# Substitutions in a minibinder against a bacterial DinB-like protein

Target, a DinB-like domain-containing protein: MSILGSKLDELNTTVAHLIDVYRALPDPDVPVYELWSAKDVLVHLTFWHESFARNLDDLVNGRKPSPLKGRLIDLNQGGVDAMAHLSLADVLGRFEAAHAIIQANIFNPTLTLIPYKKGSRDYTPEEHLDIVNAHINEHLRDVRKALKR

Starting binder, 63 residues: MEPTTEEIFEELLLELLLHHFRGADEEELREVYAALVAEYFPDGEPPEGMSFEDVMEQVARMR

Backbone model:
């Protein structure tokens, strides 16, 4: 198994855990952070997952990607606000669709460096999978803690 | 045009956050910080409120 394949397997395991937690979620409005419920956390993760998927889709189709730009605090809250009207099921569906796009494209041999956000360097597919995996795991840990209270 | 202090802070925040997600430990994060500070400030001296500890405090809040 390639290094890239191994990192995608790790991410897929993390994503499966995330989906299982959210499908069994008794109350999407349980607070996880001072300003964010469990649903807001999933929206936040979906917002960045869609950005990753979009940048990949652009690159593999020969288009110039448009990575998110602006202050991180504004992007994070703006993403949550933009999807606040969606049901939990709709947010999960969007996350799953974005993940499918990532799975379909991450092995494309034309990929070299993928942008993350305006203002950072670009990262290899392997580095991107590590970043996304760690990000989801950190939030998933905090969601699980909030559910045990 | 030279970046503002706020723009420099945002770049430090983003790079440390992304390196944290890549599994960087504190020593590695300090190295990233030092390299970026040296890039923006020729004397290697960041302004008040932009220490490694100041930026890492925001990393902990921003995810």
């Amino acid at each position: 198994m390639s290094i890239l394949g191994s990192k995608l397997d790790e991410l897929n395991t993390t994503v499966a855990h995330l989906i299982d937690v959210y499908r069994a979620l008794p109350d999407p409005d349980v607070p996880v952070y001072e300003l964010w419920s469990a649903k807001d956390v999933l929206v936040h993760l979906t917002f960045w997952h869609e950005s990753f998927a979009r940048n990949l889709d652009d690159l593999v189709n020969g288009r110039k990607p448009s990575p998110l730009k602006g202050r991180l605090i504004d992007l994070n809250q703006g993403g949550v606000d933009a999807m606040a009207h969606l049901s939990l099921a709709d947010v999960l569906g969007r996350f799953e669709a974005a993940h499918a796009i990532i799975q379909a494209n991450i092995f494309n041999p034309t990929l070299t460096l993928i942008p993350y956000k305006k203002g950072s360097r670009d990262y290899t597919p392997e580095e991107h999978l590590d970043i996304v995996n760690a990000h989801i795991n950190e939030h998933l840990r905090d969601v699980r803690k909030a559910l045990k209270r | 045009m030279e970046p503002t202090t706020e723009e420099i802070f945002e770049e430090l925040l983003l790079e440390l956050l992304l390196h944290h997600f890549r599994g960087a430990d504190e020593e590695e994060l300090r190295e990233v910080y030092a390299a970026l500070v040296a890039e923006y400030f020729p004397d290697g001296e960041p302004p008040e409120g932009m220490s490694f500890e100041d930026v890492m405090e925001q990393v902990a809040r921003m995810r």

The binder's first helix lay across target loop residues R71, Y116, K117, S120, R121 and Y123 and helical residues including L72, I131, A134, H135 and E138. Its C-terminal tail reached target Y33, L72, I73 and D142. All structures and binding outcomes here came from computational prediction, and none was measured experimentally.

Substitutions are in the binder, and the residues they contact are the target's. Each design was compared with the baseline, the best design up to that point.

## Design 1: L18M/R22D

L18 rested against Y116, Y123 and I131, while R22 touched I131 and formed a salt bridge with E127, close to the like-charged R121. The pair was predicted to impair binding. No reliable binding mode emerged, though aspartate near E127 may have been repelled.

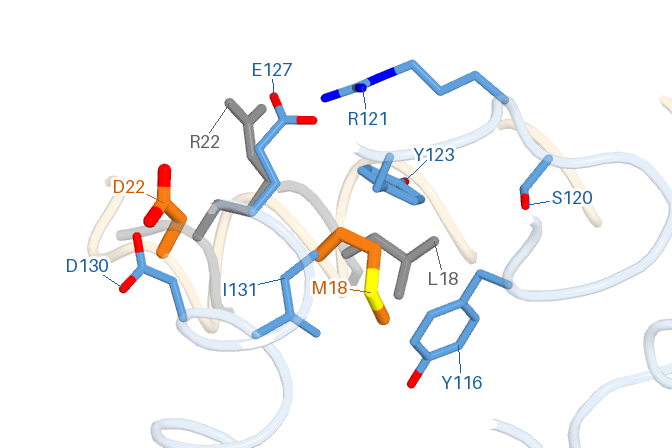
L18M/R22D near target Y116, Y123, E127 and I131, with old side chains gray, new ones orange and target residues blue. In every panel, a dashed line is a polar contact in that particular model; the text counts only contacts that most of the models share.

## Design 2: L14Y/E15L

L14 lay against K117 and S120, and E15 hydrogen-bonded to Y123 and the R121 backbone. Predicted affinity fell sharply, and the binder's placement became uncertain. Leucine cannot make those hydrogen bonds, and tyrosine may have crowded the loop.

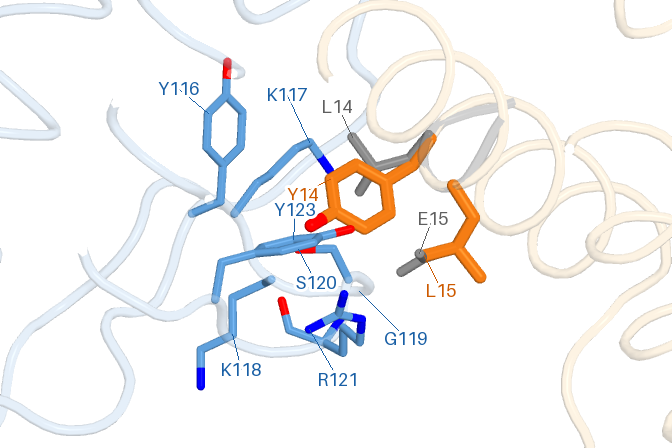
L14Y/E15L laid onto the baseline pose, beside target K117, S120, R121 and Y123.

## Design 3: E11F/E15D/R22Y

E11 only grazed G119, E15 bonded to R121 and Y123, and R22 paired with E127. These substitutions were expected to hurt considerably. Without a dependable complex the cause was unclear, but the shorter aspartate may have fallen short of its partners.

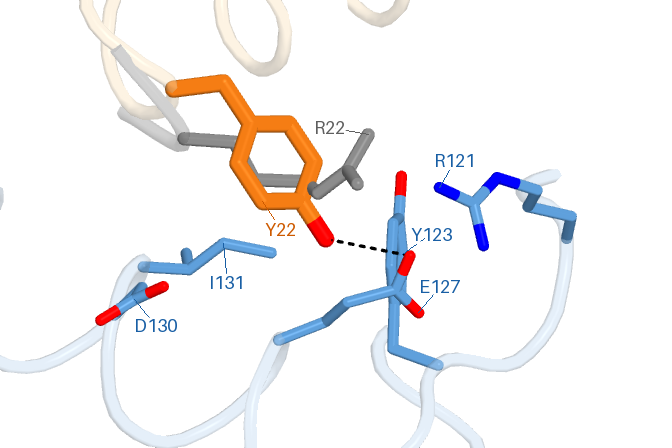
R22Y beside target R121, E127, D130 and I131.

## Design 4: L17F/R22K

L17 made marginal contact with L72, and R22 met E127 and I131. Predicted binding was greatly reduced, with no well-defined complex. Because lysine kept the positive charge, the added bulk at 17 was a plausible but untested explanation.

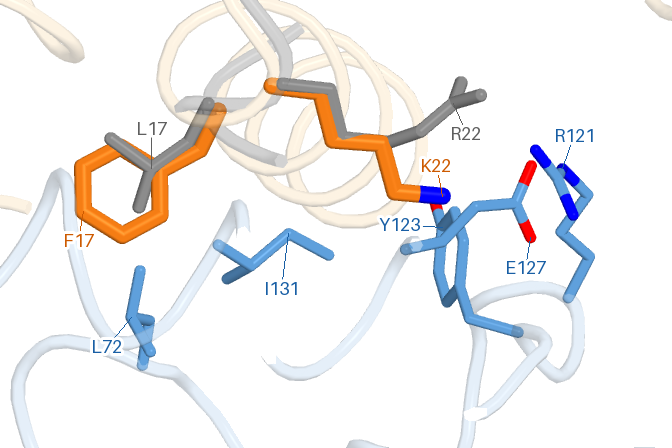
L17F/R22K laid onto the baseline pose, near target L72, E127 and I131.

## Design 5: H20K/M62N

H20 hydrogen-bonded to E138, and M62 in the tail leaned on L72 and I73. The pair was predicted to improve binding and became the baseline.

K20 formed a salt bridge with E138, and N62 kept the methionine's contacts while adding a hydrogen bond to the I73 backbone. Binder R63 also gained W36 and H44, although the first helix lost some contact with S120, E127 and I131. Either new polar interaction could have contributed.

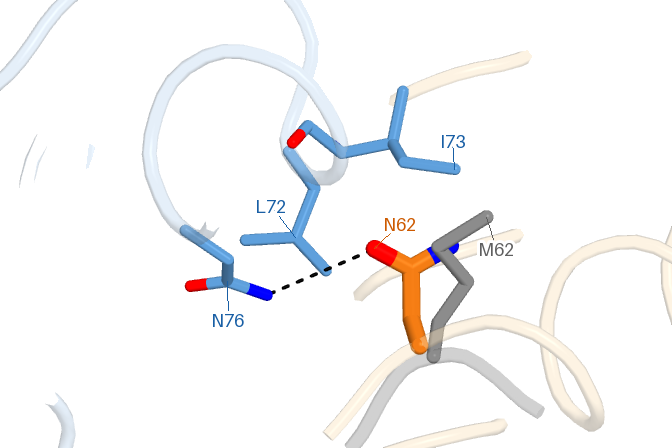
M62N beside target L72, I73 and N76.

## Design 6: L13Y/E15A/N62L

L13 touched L72, E15 bonded to Y123, and N62 bonded to the I73 backbone. The combination was predicted to be strongly deleterious. The binder could not be placed reliably, perhaps because neither alanine nor leucine has a side chain capable of hydrogen bonding.

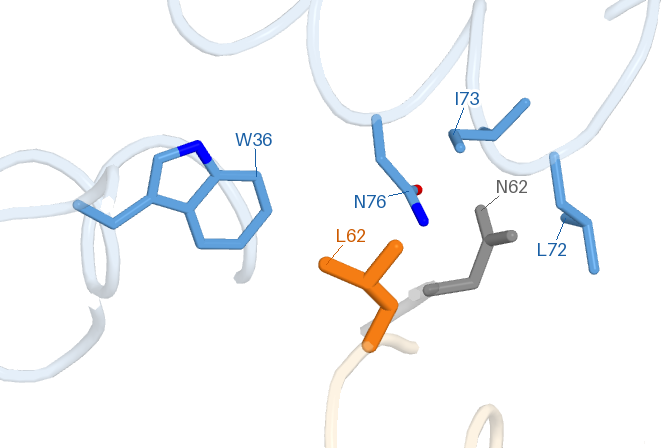
N62L near target W36, L72, I73 and N76.

## Design 7: L18A/F21R/R22E

L18 covered Y116, Y123 and I131, F21 lay against H135 and E138, and R22 now paired with D130. Predicted affinity dropped steeply, leaving no credible pose. The substitutions probably stripped away too much nonpolar surface while placing an acid near D130.

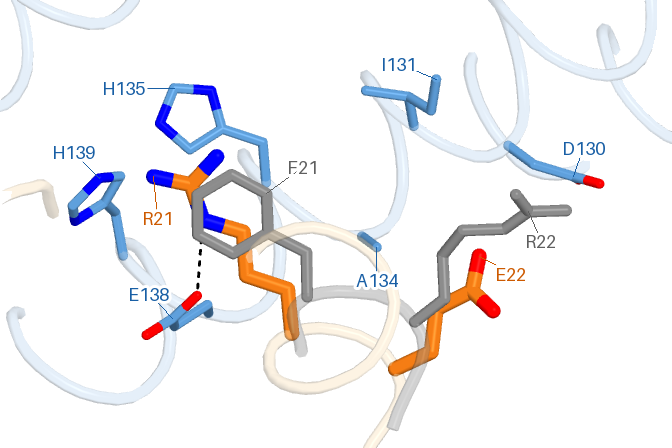
F21R/R22E near target D130, I131, H135 and E138.

## Design 8: L18F/F21W

L18 sat among Y116, Y123 and I131, and F21 contacted H135 and E138. Predicted binding was greatly improved, and both substitutions were carried forward.

F18 kept the leucine's partners, while W21 extended over I131 and A134 as well as H135 and E138. Binder L14 also gained contact with L72. Larger aromatic rings probably filled this surface more completely, although their individual contributions were not separated.

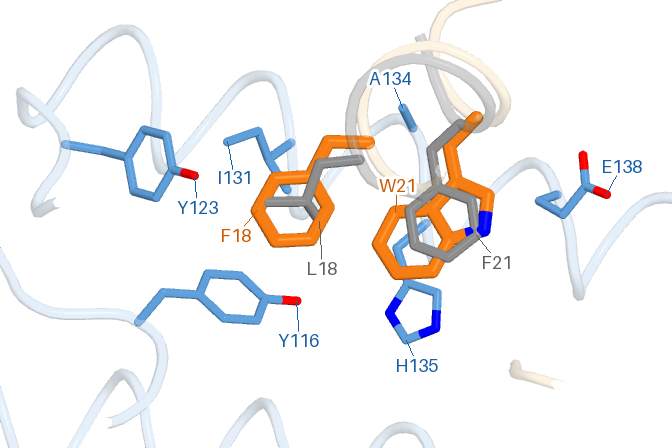
L18F/F21W against target Y116, Y123, I131, A134, H135 and E138.

## Design 9: L13W/L17S/K20R

L13 rested on L72, L17 brushed the same residue, and K20 paired with E138. The set was predicted to impair binding severely.

R20 preserved the salt bridge and S17 made no lasting contact. W13 reached both L72 and I73, while binder N62 lost both, including its backbone hydrogen bond. Despite new contacts elsewhere, tryptophan may have displaced the tail from a useful anchor.

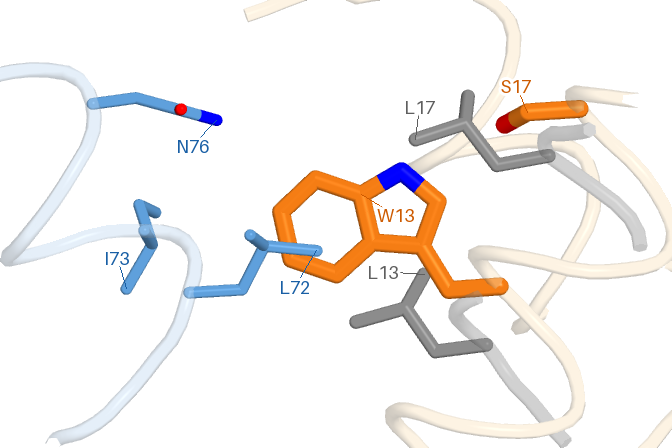
L13W/L17S beside target L72, I73 and N76.

## Design 10: E15Q/R22Q/R61I

In this baseline, E15 bonded to Y123 and formed a salt bridge with R121, R22 paired with D130, and R61 in the third helix grazed I73. Predicted affinity rose, and this design became the baseline.

Q15 retained the Y123 hydrogen bond, Q22 lightly touched D130, I131 and A134, and I61 stayed marginal. Binder E11 gained a hydrogen bond to S120. The contacts did not readily explain the improvement, but both lost salt bridges appeared dispensable.

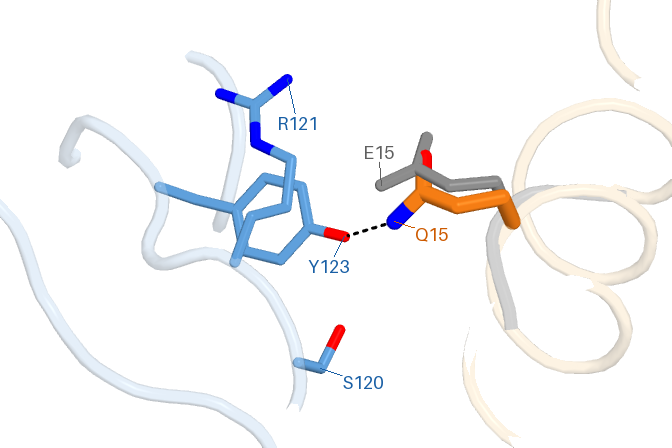
E15Q beside target S120, R121 and Y123.

## Design 11: E6I/N62D/R63E

E6 touched R71, and N62 held L72 and I73. R63 nestled among Y33, W36, H44 and H139, its backbone bonding to H44 and H135. The substitutions were expected to hurt badly, and no trustworthy complex was obtained. Two added acids may have made the tail too negative for a site near E138 and D142.

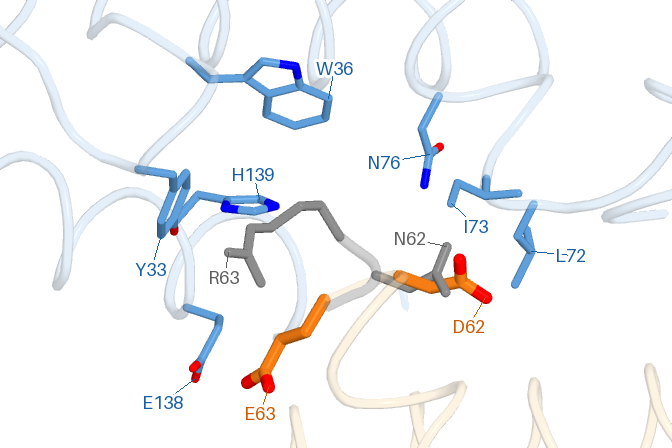
N62D/R63E near target Y33, W36, I73, E138 and H139.

## Design 12: E10D/F18N

E10 lay against R71, bonded to the L72 backbone and paired with K117, while F18 contacted Y116, Y123 and I131. Predicted binding was reduced.

D10 kept those interactions. N18 hydrogen-bonded to Y123 and touched I131 but lost Y116, and binder N62 lost its backbone bond to I73. A small polar group was probably a poor replacement for the ring.

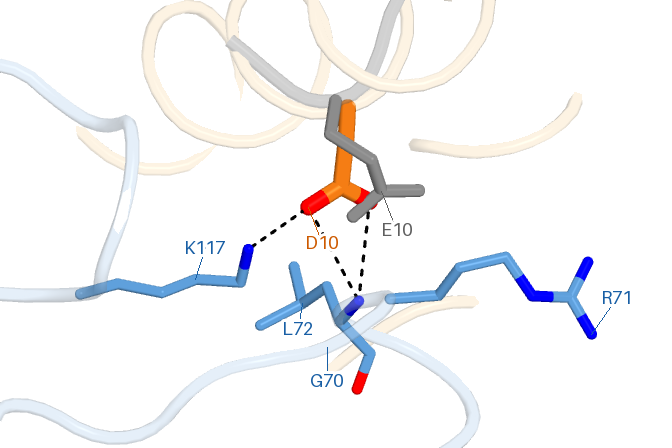
E10D beside target G70, R71, L72 and K117.

## Design 13: E10D/Q22H

E10 linked R71, L72 and K117, whereas Q22 only skimmed D130, I131 and A134. The pair was predicted to be deleterious.

H22 gained a hydrogen bond to D130, but D10 retained only the K117 salt bridge. Binder E11 also lost its bond to S120, and W21 lost I131. The new bond apparently did not offset these losses.

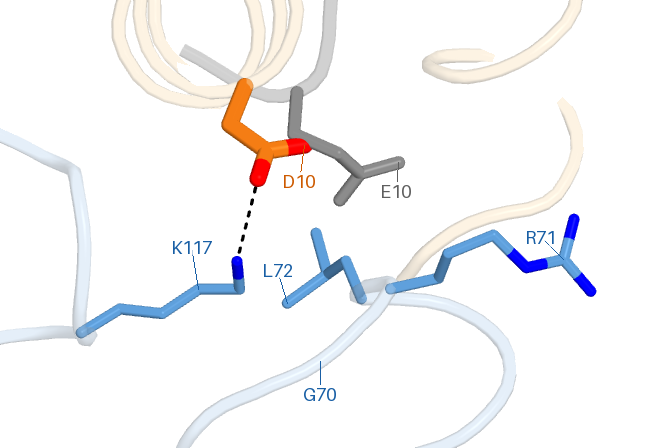
E10D with target R71, L72 and K117.

## Design 14: E6L/E10D

E6 and E10 both contacted R71, with E10 also engaging L72 and K117. Predicted affinity fell.

L6 made no stable contact, and D10 again held only K117. All three designs containing E10D were predicted to bind less well, suggesting that glutamate's extra reach mattered, although the substitution was never tested alone.

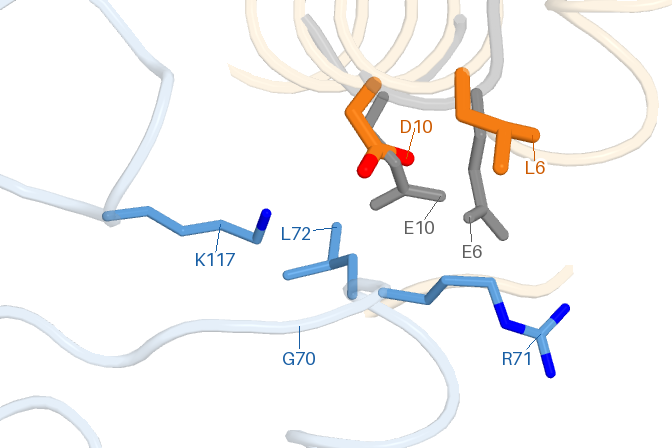
E6L/E10D near target G70, R71, L72 and K117.

## Design 15: Q22M/R63L

Q22 sat loosely by D130, I131 and A134, and R63 contacted Y33, W36, H44 and H139. The pair was predicted to impair binding.

M22 settled against D130 and I131. L63 kept Y33, W36 and H139 but stopped packing against H44, and its backbone bonded to H44 and N76 instead of H44 and H135. Arginine's long, cationic side chain may have suited this aromatic pocket better.

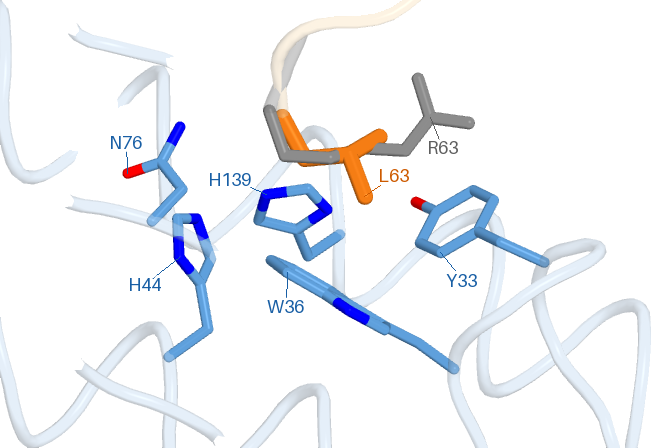
R63L among target Y33, W36, H44, N76 and H139.

## Design 16: E6F/Q15L/F18L

E6 touched R71, Q15 bonded to Y123, and F18 covered Y116, Y123 and I131. The combination was expected to hurt.

F6 contacted G70 and R71, and L18 kept the ring's partners, but L15 lost the hydrogen bond. Binder L14 traded L72 for Y116, and W21 lost I131. The missing bond and the smaller residue at 18 probably loosened the fit.

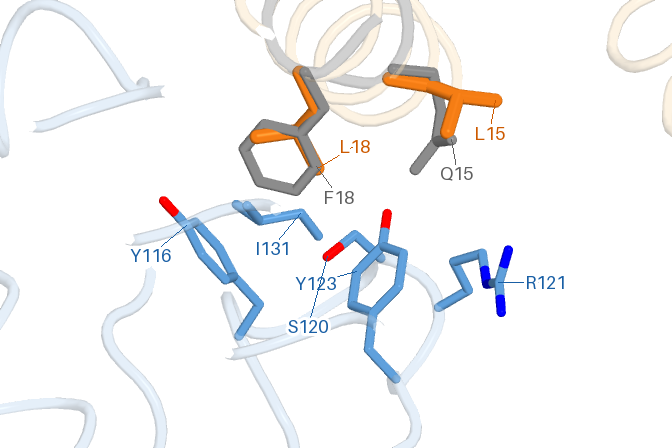
Q15L/F18L beside target Y116, R121, Y123 and I131.

## Design 17: E11I/L17V

E11 hydrogen-bonded to S120, and L17 just reached L72. Predicted binding was essentially unchanged, and the baseline was retained.

I11 lay against G119 instead, V17 remained marginal, and binder I61 moved closer to I73. The S120 bond therefore seemed replaceable.

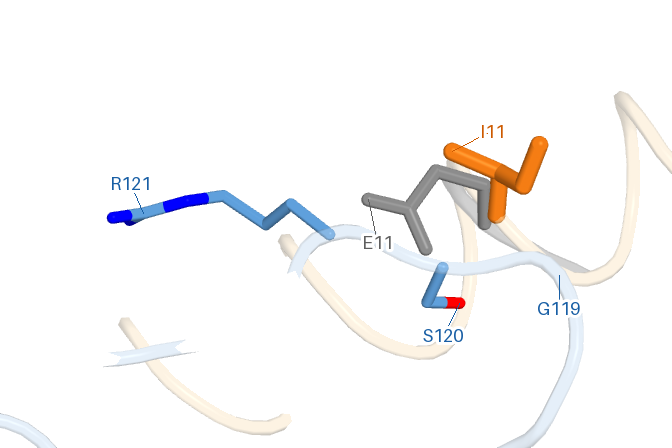
E11I beside target G119, S120 and R121.

## Design 18: E11H/Q15W/W21D

E11 bonded to S120, Q15 bonded to Y123, and W21 spanned I131, A134, H135 and E138. The set was predicted to be highly deleterious, and the pose was unresolved. Aspartate at 21 would remove a broad ring and put negative charge beside E138, though the bulky W15 may also have interfered.

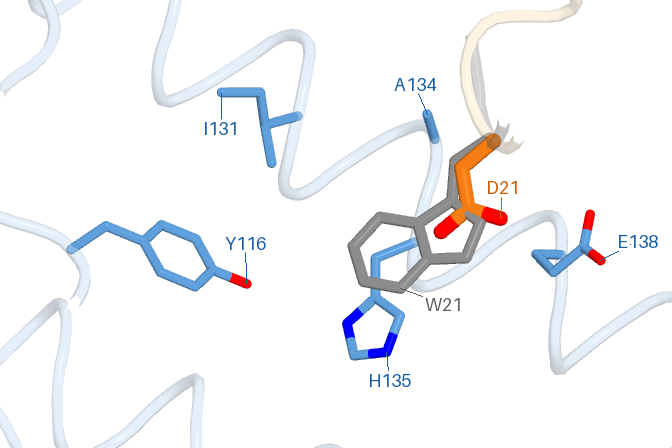
W21D laid onto the baseline pose, near target I131, A134, H135 and E138.

## The best design

Design 10 was the best overall, carrying E15Q/L18F/H20K/F21W/R22Q/R61I/M62N. Its predicted binding was far better than that of the start, and its interface was modelled with confidence.

Final sequence: MEPTTEEIFEELLLQLLFHKWQGADEEELREVYAALVAEYFPDGEPPEGMSFEDVMEQVAINR

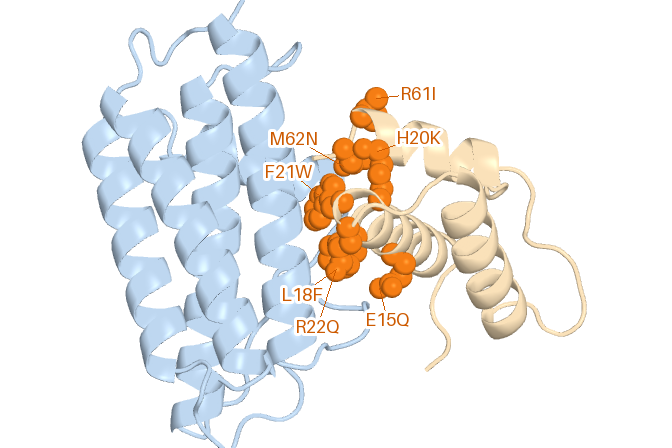
The final complex, with the target pale blue, the binder pale orange and side chains that differ from the start as orange spheres.

## What the target wants

The predictions favored large aromatic residues in the binder's first helix: F18 against target Y116, Y123 and I131, and W21 across I131, A134, H135 and E138. Around them, they favored glutamine at 15 to bond with Y123, lysine at 20 to pair with E138, and glutamate at 10 to span R71, L72 and K117. Leucines at 13 and 14 covered L72, and the tail was anchored by N62 at the I73 backbone and R63 among Y33, W36, H44 and H139. Position 22 needed no salt bridge, and positions 11 and 17 tolerated isoleucine and valine together.

The predictions disfavored designs with small or charged residues at 18 or 21, aromatics at 13, 14 or 17, aspartate at 10, nonpolar residues at 15, or acids at 22 or in the tail. Because every design combined substitutions, these single-position preferences remained inferences.